# Minibinder variants against a low-complexity protein from Cyanobacteriota

Target sequence (possibly one domain of the protein): MDRLTKDALLAAYQNGQRCFAAIDLTGAELFEVDLRQIDLQGSCLDESYIPYGNLSGAKLGGASLIKAHLGDVNLYGADLQAALLTGADLGRADLRGANLHEANLDGANLSGADLRGANLSATNLEGANLSAAKLEGANLKGANLSRCNLFRATGADLVESRCDSTTILPNGYNYGR

Starting binder, 76 residues: MLSEEEKKSVKKVAYVALGQFAPYVNAMGPEAYDRLYEFLVEEKEKGYDNMELYKKGLEFIEENYGEIIEREKAKQ

Predicted starting complex, target first:
């Protein structure tokens, strides 16, 4: 997997290149960068720093974003199908309409995230913090919500999701209580 | 001596750095944001950019509130 520096990535992107599939961006320092519509399918962005970045419409299917710093990132309409987001910080991220089908969000921080219309079907949200998240229209079918915190989340439809007694519901009670 | 634009930028960094610890912010107390902000203003005056400030902010939080964070984790 070829490694790119921040400067090489941004220069190529500014010249119109959008395909950066299967590259190594581990630990990349991308604070506030504009990477709309970038194709990073299968790329490694583990432990990268992208707070306030613009990744709207990005293709991140199968990408690894383990422990990435994505606070206040724009991922509107992004494709994150099967992405690894274990332990990532997505606090207050814009994920409206994002495809997170089969993504792994184990232990991720999604507090205050906007997930309206997102596809979260078959996601692993074990131990994730979804407190105060907006989930109107989100698809949670088959999502694993064990140990997930949904306190003050709005619009969650939990009917075909996998809750248990460790799931904190939007009203603050554990599931089944 | 920071300009208003620089102050706004430091506020953004403080906000996102503190947000990473959202489950524990109440336990850190009401002054945590102001302390972090004041620290980052001092660092900004030394010429550090926002990426450097973000990393320094995370370190500041861990140094000053790490014991509180670990106690809250243990209360599960």
């Amino acid at each position: 997997m070829d490694r790119l520096t921040k400067d090489a990535l941004l220069a190529a992107y500014q010249n119109g290149q959008r395909c950066f599939a299967a590259i190594d961006l581990t630990g990349a320092e991308l604070f506030e960068v504009d990477l709309r519509q970038i194709d990073l399918q299968g790329s490694c962005l583990d432990e990268s720093y992208i707070p306030y970045g613009n990744l709207s419409g990005a293709k991140l299917g199968g990408a690894s974003l383990i422990k990435a710093h994505l606070g206040d990132v724009n991922l509107y309409g992004a494709d994150l199908q099967a992405a690894l987001l274990t332990g990532a910080d997505l606090g207050r991220a814009d994920l409206r309409g994002a495809n997170l089908h089969e993504a792994n969000l184990d232990g991720a921080n999604l507090s205050g995230a906007d997930l309206r219309g997102a596809n979260l079907s078959a996601t692993n949200l074990e131990g994730a913090n979804l407190s105060a998240a907006k989930l109107e229209g989100a698809n949670l079918k088959g999502a694993n919500l064990s140990r997930c915190n949904l306190f003050r989340a709005t619009g969650a439809d939990l009917v075909e999701s996998r809750c248990d007694s460790t799931t904190i519901l939007p009203n603050g009670y554990n599931y089944g209580r | 001596m920071l300009s208003e634009e620089e102050k706004k930028s430091v506020k953004k960094v403080a906000y996102v750095a503190l947000g990473q610890f959202a489950p524990y912010v109440n336990a850190m107390g009401p002054e945590a944001y102001d302390r972090l902000y004041e620290f980052l203003v001092e660092e900004k005056e030394k010429g550090y950019d926002n990426m450097e400030l973000y990393k320094k902010g995370l370190e500041f939080i861990e140094e000053n509130y790490g014991e509180i964070i670990e106690r809250e984790k243990a209360k599960q």

The site lay across loops of the target, where F31, Y49, P51, Y52 and H69 offered rings to pack against. It also included the acidic E29, E32, D72 and D89, the basic R92, and polar residues such as N109 and N129. The starting binder met it with helix 1 (K12, Y15, V16, G19, Q20) and helix 3 (N50, M51, Y54, K55).

All structures and outcomes here were computed, and none was checked by experiment. A script made each variant from the best design so far, called the parent.

## Helix 1 against the target loops

Y15R replaced a binder tyrosine that lay against target R92 and hydrogen-bonded to it, partly through the backbone. The predicted grip on the target tightened greatly, and the variant became the parent. The arginine still rested against R92, despite their like charges, and binder N50 gained a hydrogen bond to target E32. That distant bond may have helped, but the local contacts did not explain so large a gain.

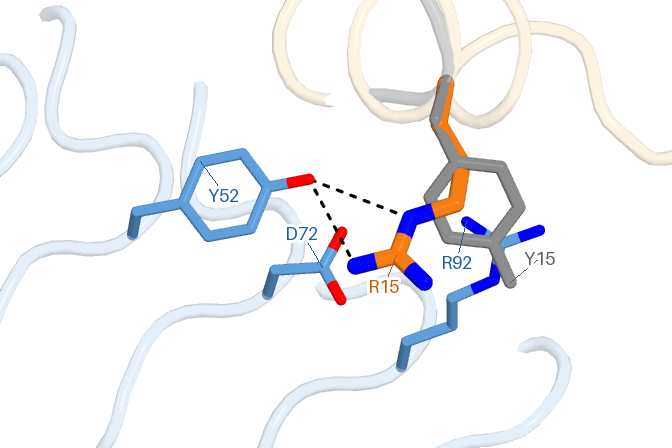
Binder change Y15R, with the old side chain in gray, the new one in orange, and target Y52, D72 and R92 in blue. Each close-up shows one of several predicted models, with close polar atoms joined by dashes; the text follows the consensus of the predictions, so the two can differ.

V16I lengthened a binder valine nestled against target P51, Y52 and G71. This variant was one to drop, as it was predicted to bind far worse. It could not be placed reliably on the target. Isoleucine adds only a methylene group, so the space probably had little room to spare.

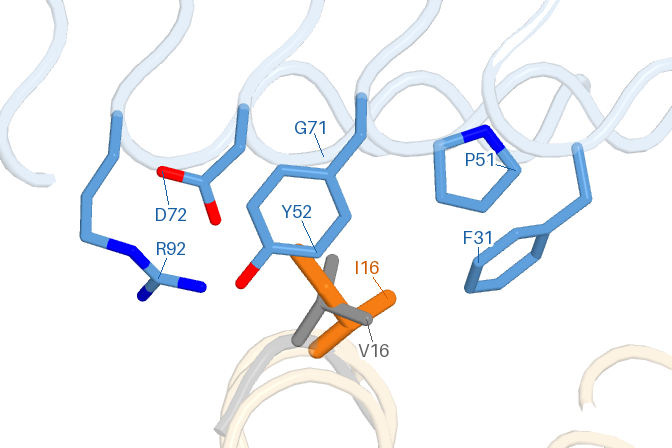
Binder change V16I among target F31, P51, Y52, G71, D72 and R92.

K12V replaced a binder lysine that formed a salt bridge with target E32 and met target Y52 through packing and a backbone hydrogen bond. The change seemed to hurt modelled binding badly and was discarded. No trustworthy bound arrangement emerged. A short, uncharged valine presumably could neither pair with the acid nor cover the ring as lysine had.

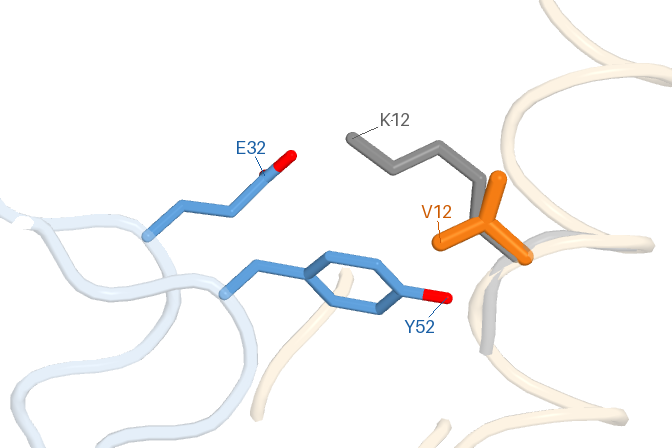
The K12V variant laid onto the parent's pose, beside target E32 and Y52.

R15W put a large aromatic ring where the binder's arginine lay against target R92. The variant was predicted to bind less tightly than the parent, so arginine stayed. Tryptophan packed against R92 and made a backbone hydrogen bond to it, but the bond from binder N50 to target E32 disappeared. Removing the like-charge pair brought no net benefit, which suggested that repulsion was not the main constraint here.

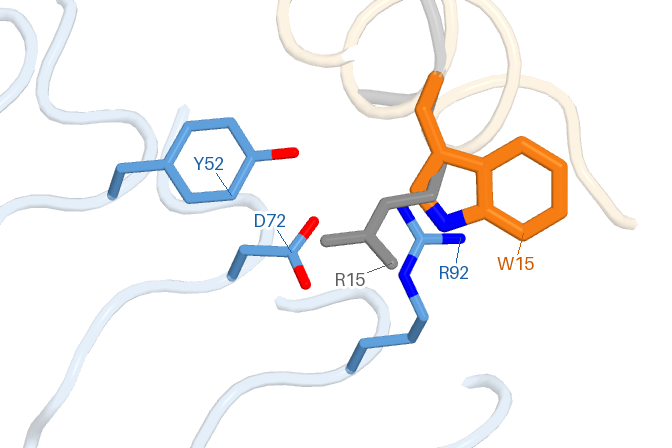
Binder change R15W near target Y52, D72 and R92.

Q20H exchanged a binder glutamine that hydrogen-bonded to target H69 and touched target D89. The computed verdict was strongly beneficial, and the change was carried forward with Y15R. Histidine lay against both residues and made its hydrogen bond to D89. A flat, rigid ring may have fitted this spot better than a flexible amide.

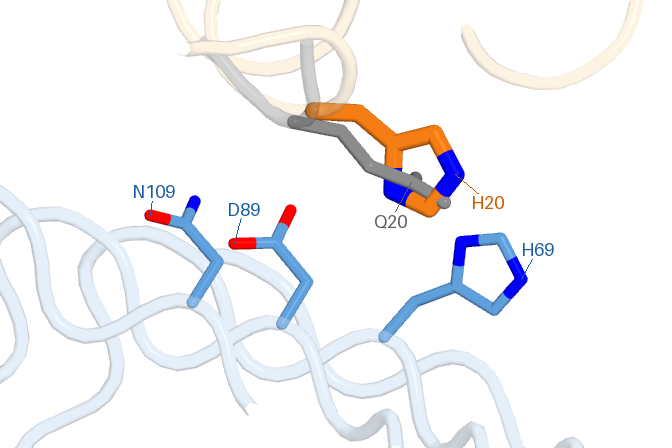
Binder change Q20H with target H69, D89 and N109.

## Around target F31 and E32

N50W enlarged an asparagine on binder helix 3 that leaned on target F31. In silico, the change lowered affinity sharply, and the parent was retained. Tryptophan still touched F31, but binder Y54 no longer did. The bulky ring probably disturbed the way the rest of the helix sat on that residue.

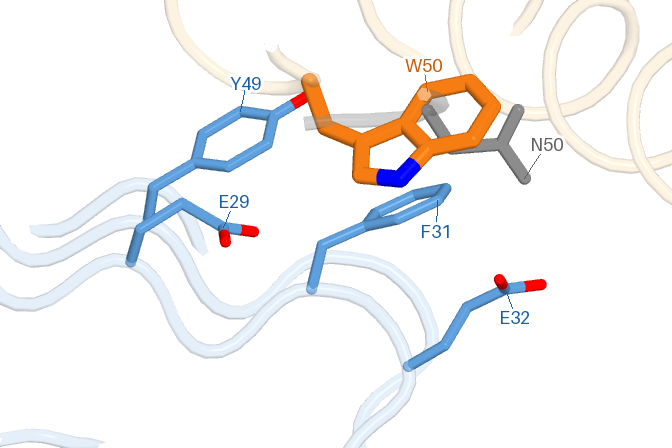
Binder change N50W with target E29, F31, E32 and Y49.

K12M put methionine in place of the helix 1 lysine that paired with target E32 and lay along target Y52. The modelled grip loosened greatly, so lysine stayed. Methionine touched both residues and kept the backbone hydrogen bond to Y52, but could form no salt bridge. Binder R15 gained a hydrogen bond to target Y52 and a salt bridge with target D72, without making up the loss. Length alone was apparently insufficient at position 12, pointing to a need for charge.

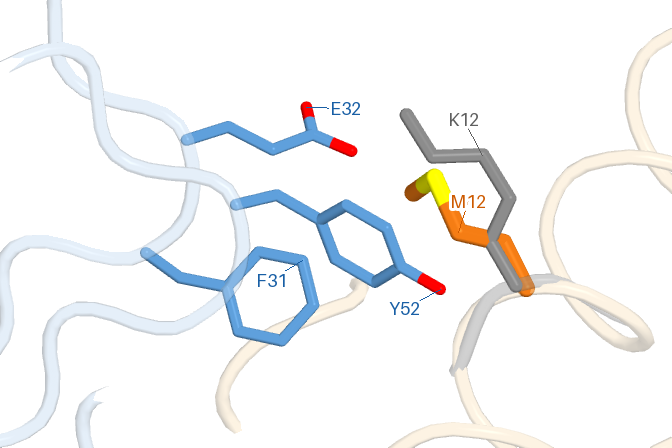
Binder change K12M with target F31, E32 and Y52.

## Helix 2 and the loop before it

E38N neutralized a glutamate on binder helix 2 that had no lasting contact with the target. The prediction showed no real gain or loss, and the change was not kept. Asparagine made no consistent contact either, so the position was probably too remote to matter.

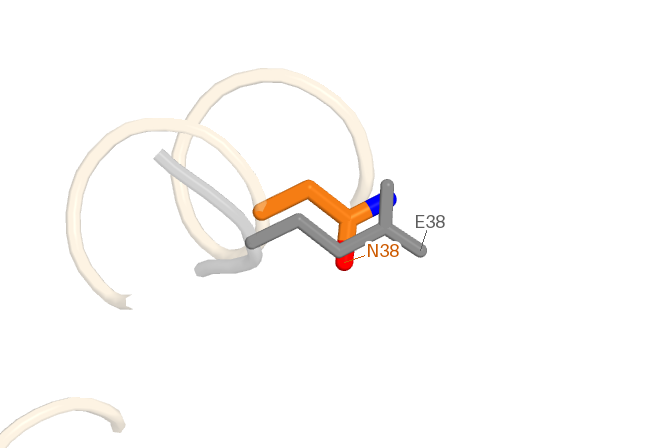
Binder change E38N, with no target residue near enough to be drawn.

P23N replaced a proline in the binder loop after helix 1 that only grazed target N129. The change seemed to help predicted binding and joined Y15R and Q20H in the parent. The new asparagine hydrogen-bonded to N129. Amide side chains can both donate and accept such bonds, which likely made asparagine a better partner than proline.

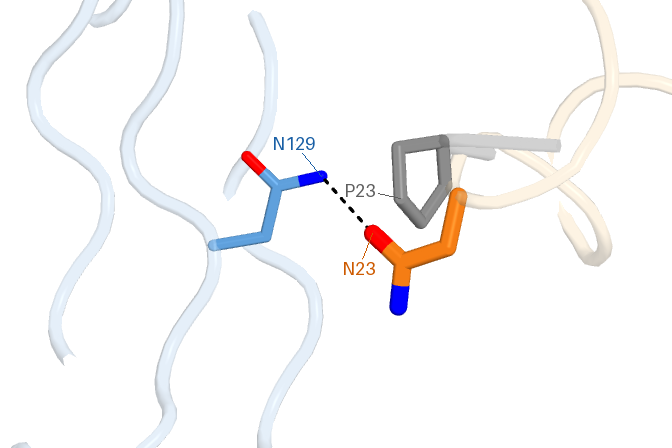
Binder change P23N beside target N129.

## Helix 3 over target Y49

K55N shortened a binder lysine that formed a salt bridge with target E29 and rested on target Y49. The variant was expected to bind far less tightly than the parent and was set aside. Asparagine lost the salt bridge and scarcely reached Y49. Elsewhere, binder V16 gained contact with target D72, while binder H20 stopped packing against target D89. Both the charge and the reach of lysine probably counted.

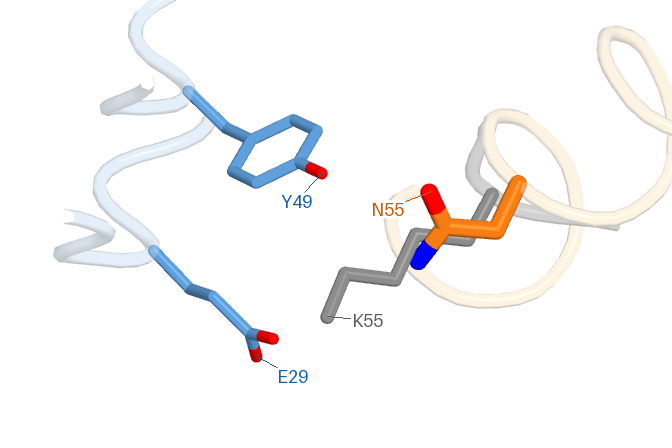
Binder change K55N with target E29 and Y49.

Y54K replaced the binder tyrosine that sat among target F31, Y49, P51 and H69 and hydrogen-bonded to H69. The computed verdict was severely detrimental, and tyrosine stayed. The variant had no dependable placement on the target. A flexible, charged chain was presumably a poor substitute for a ring in this largely aromatic patch.

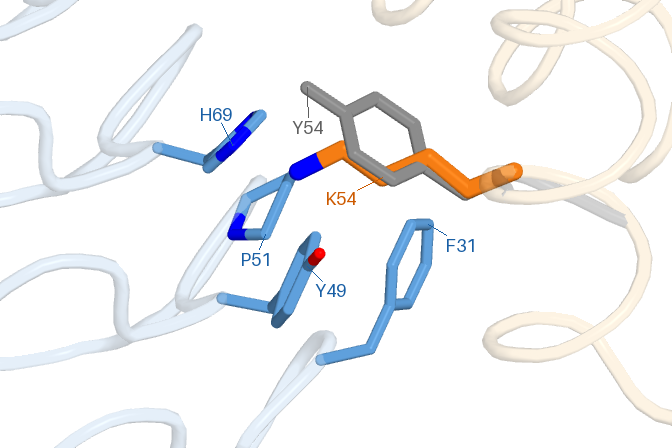
The Y54K variant laid onto the parent's pose, with target F31, Y49, P51 and H69.

M51Y introduced a ring where the binder's methionine touched target E29, F31 and Y49. In silico, affinity fell steeply, and the change was rejected. Tyrosine kept contact with E29 and Y49 and hydrogen-bonded to E29, but it left F31, and binder K55 lost its salt bridge with E29. The rigid ring may have fitted less well than methionine while also competing with the lysine for the acid.

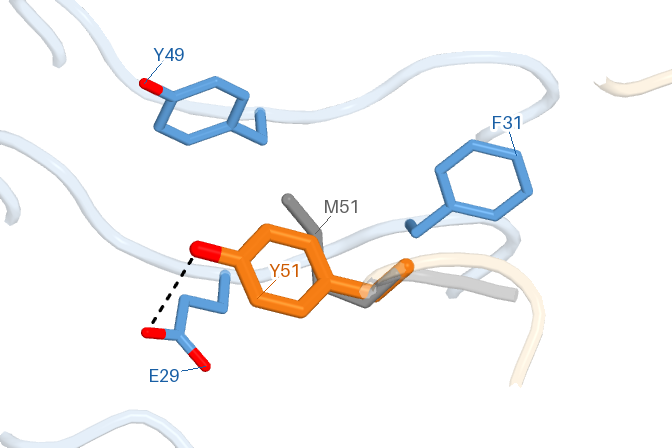
Binder change M51Y with target E29, F31 and Y49.

## Polar contacts at target E32, D89 and H69

K12H placed histidine at the binder lysine that bridged to target E32 and packed against target Y52. The predicted grip became much looser, and the parent stood. Histidine preserved the packing and backbone hydrogen bond with Y52 but lost E32. Being shorter and mostly neutral, it likely shared the weakness of valine and methionine, which offered the acid no positive charge.

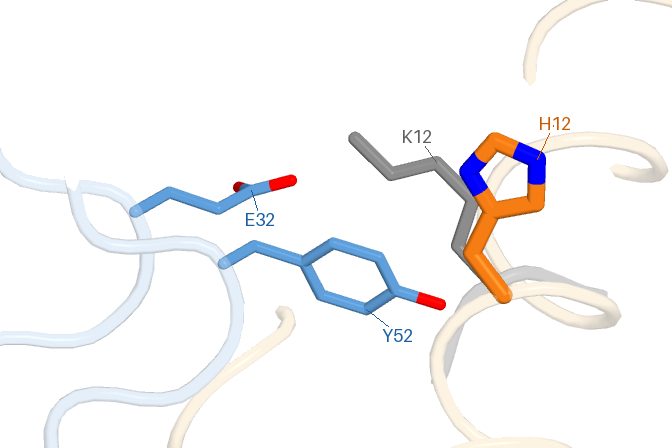
Binder change K12H with target E32 and Y52.

H20Y swapped the binder histidine that touched and hydrogen-bonded to target D89 for a larger ring. The variant came out about even in predicted binding, and histidine was retained. Tyrosine lay against target H69 and D89 without the hydrogen bond. This suggested that ring packing, more than that particular bond, underlay the earlier gain over glutamine.

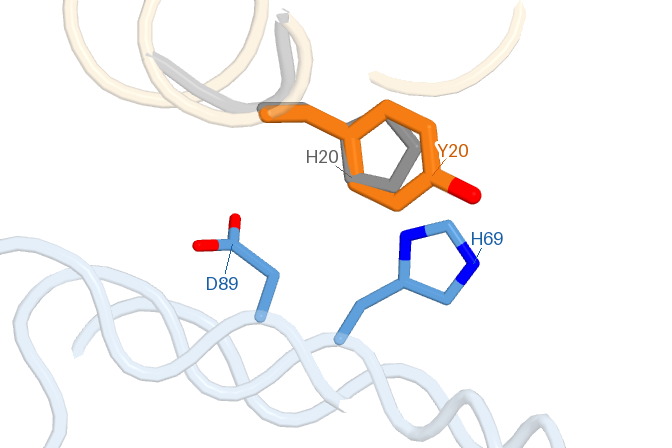
Binder change H20Y with target H69 and D89.

Y54F removed the hydroxyl from the binder tyrosine that hydrogen-bonded to target H69 amid target F31, Y49 and P51. The change seemed to do great harm to modelled binding and was dropped. Phenylalanine kept the same packing partners, but the bond to H69 vanished, as did that between binder H20 and target D89. A ring alone was apparently not enough, and the hydroxyl may have helped align neighbouring contacts.

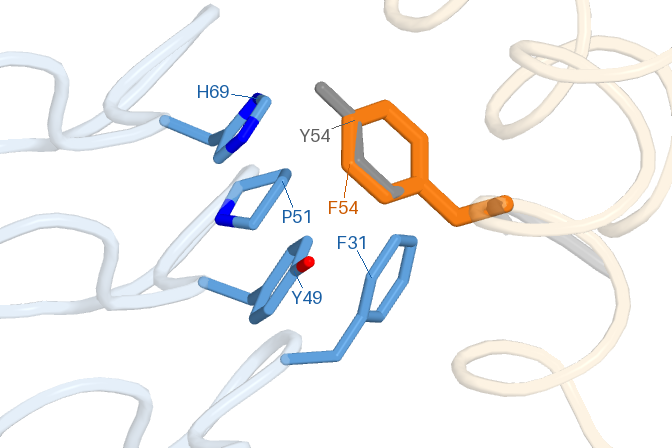
Binder change Y54F with target F31, Y49, P51 and H69.

## The whole interface

Best design: MLSEEEKKSVKKVARVALGHFANYVNAMGPEAYDRLYEFLVEEKEKGYDNMELYKKGLEFIEENYGEIIEREKAKQ

This design carried Y15R, Q20H and P23N. It ranked far above the start, with a confidently predicted interface. In its model, binder R15 hydrogen-bonded to target Y52 and formed a salt bridge with target D72, which may have offset its closeness to target R92.

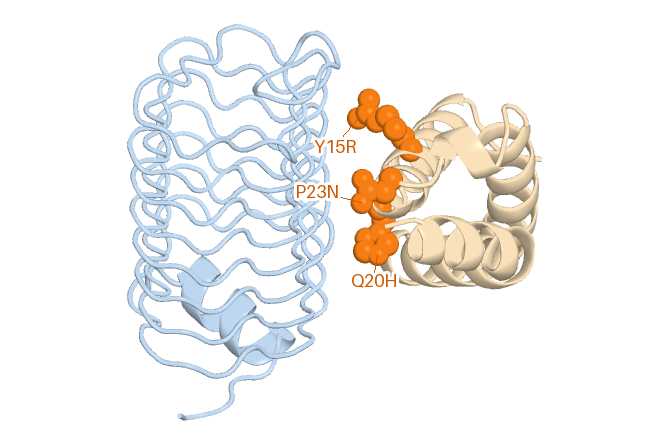
The whole final complex, with the target in pale blue, the binder in pale orange, and side chains that differ from the start as orange spheres.

On binder helix 1, the predictions favored lysine at 12 to pair with target E32, arginine at 15 beside target Y52, D72 and R92, and a compact valine at 16. Position 20 did best with a ring, either histidine or tyrosine, against target D89. Binder G19 made a backbone hydrogen bond to target N109 but was never varied. In the following loop, asparagine at 23 suited target N129.

On binder helix 3, they favored a small polar residue at 50, a flexible methionine at 51, tyrosine with its hydroxyl at 54, and lysine at 55 to reach target E29. They argued against removing the charge at 12 or 55, adding bulk at 16, 50 or 51, using tyrosine or tryptophan at 15, and giving up either the ring or the hydroxyl at 54.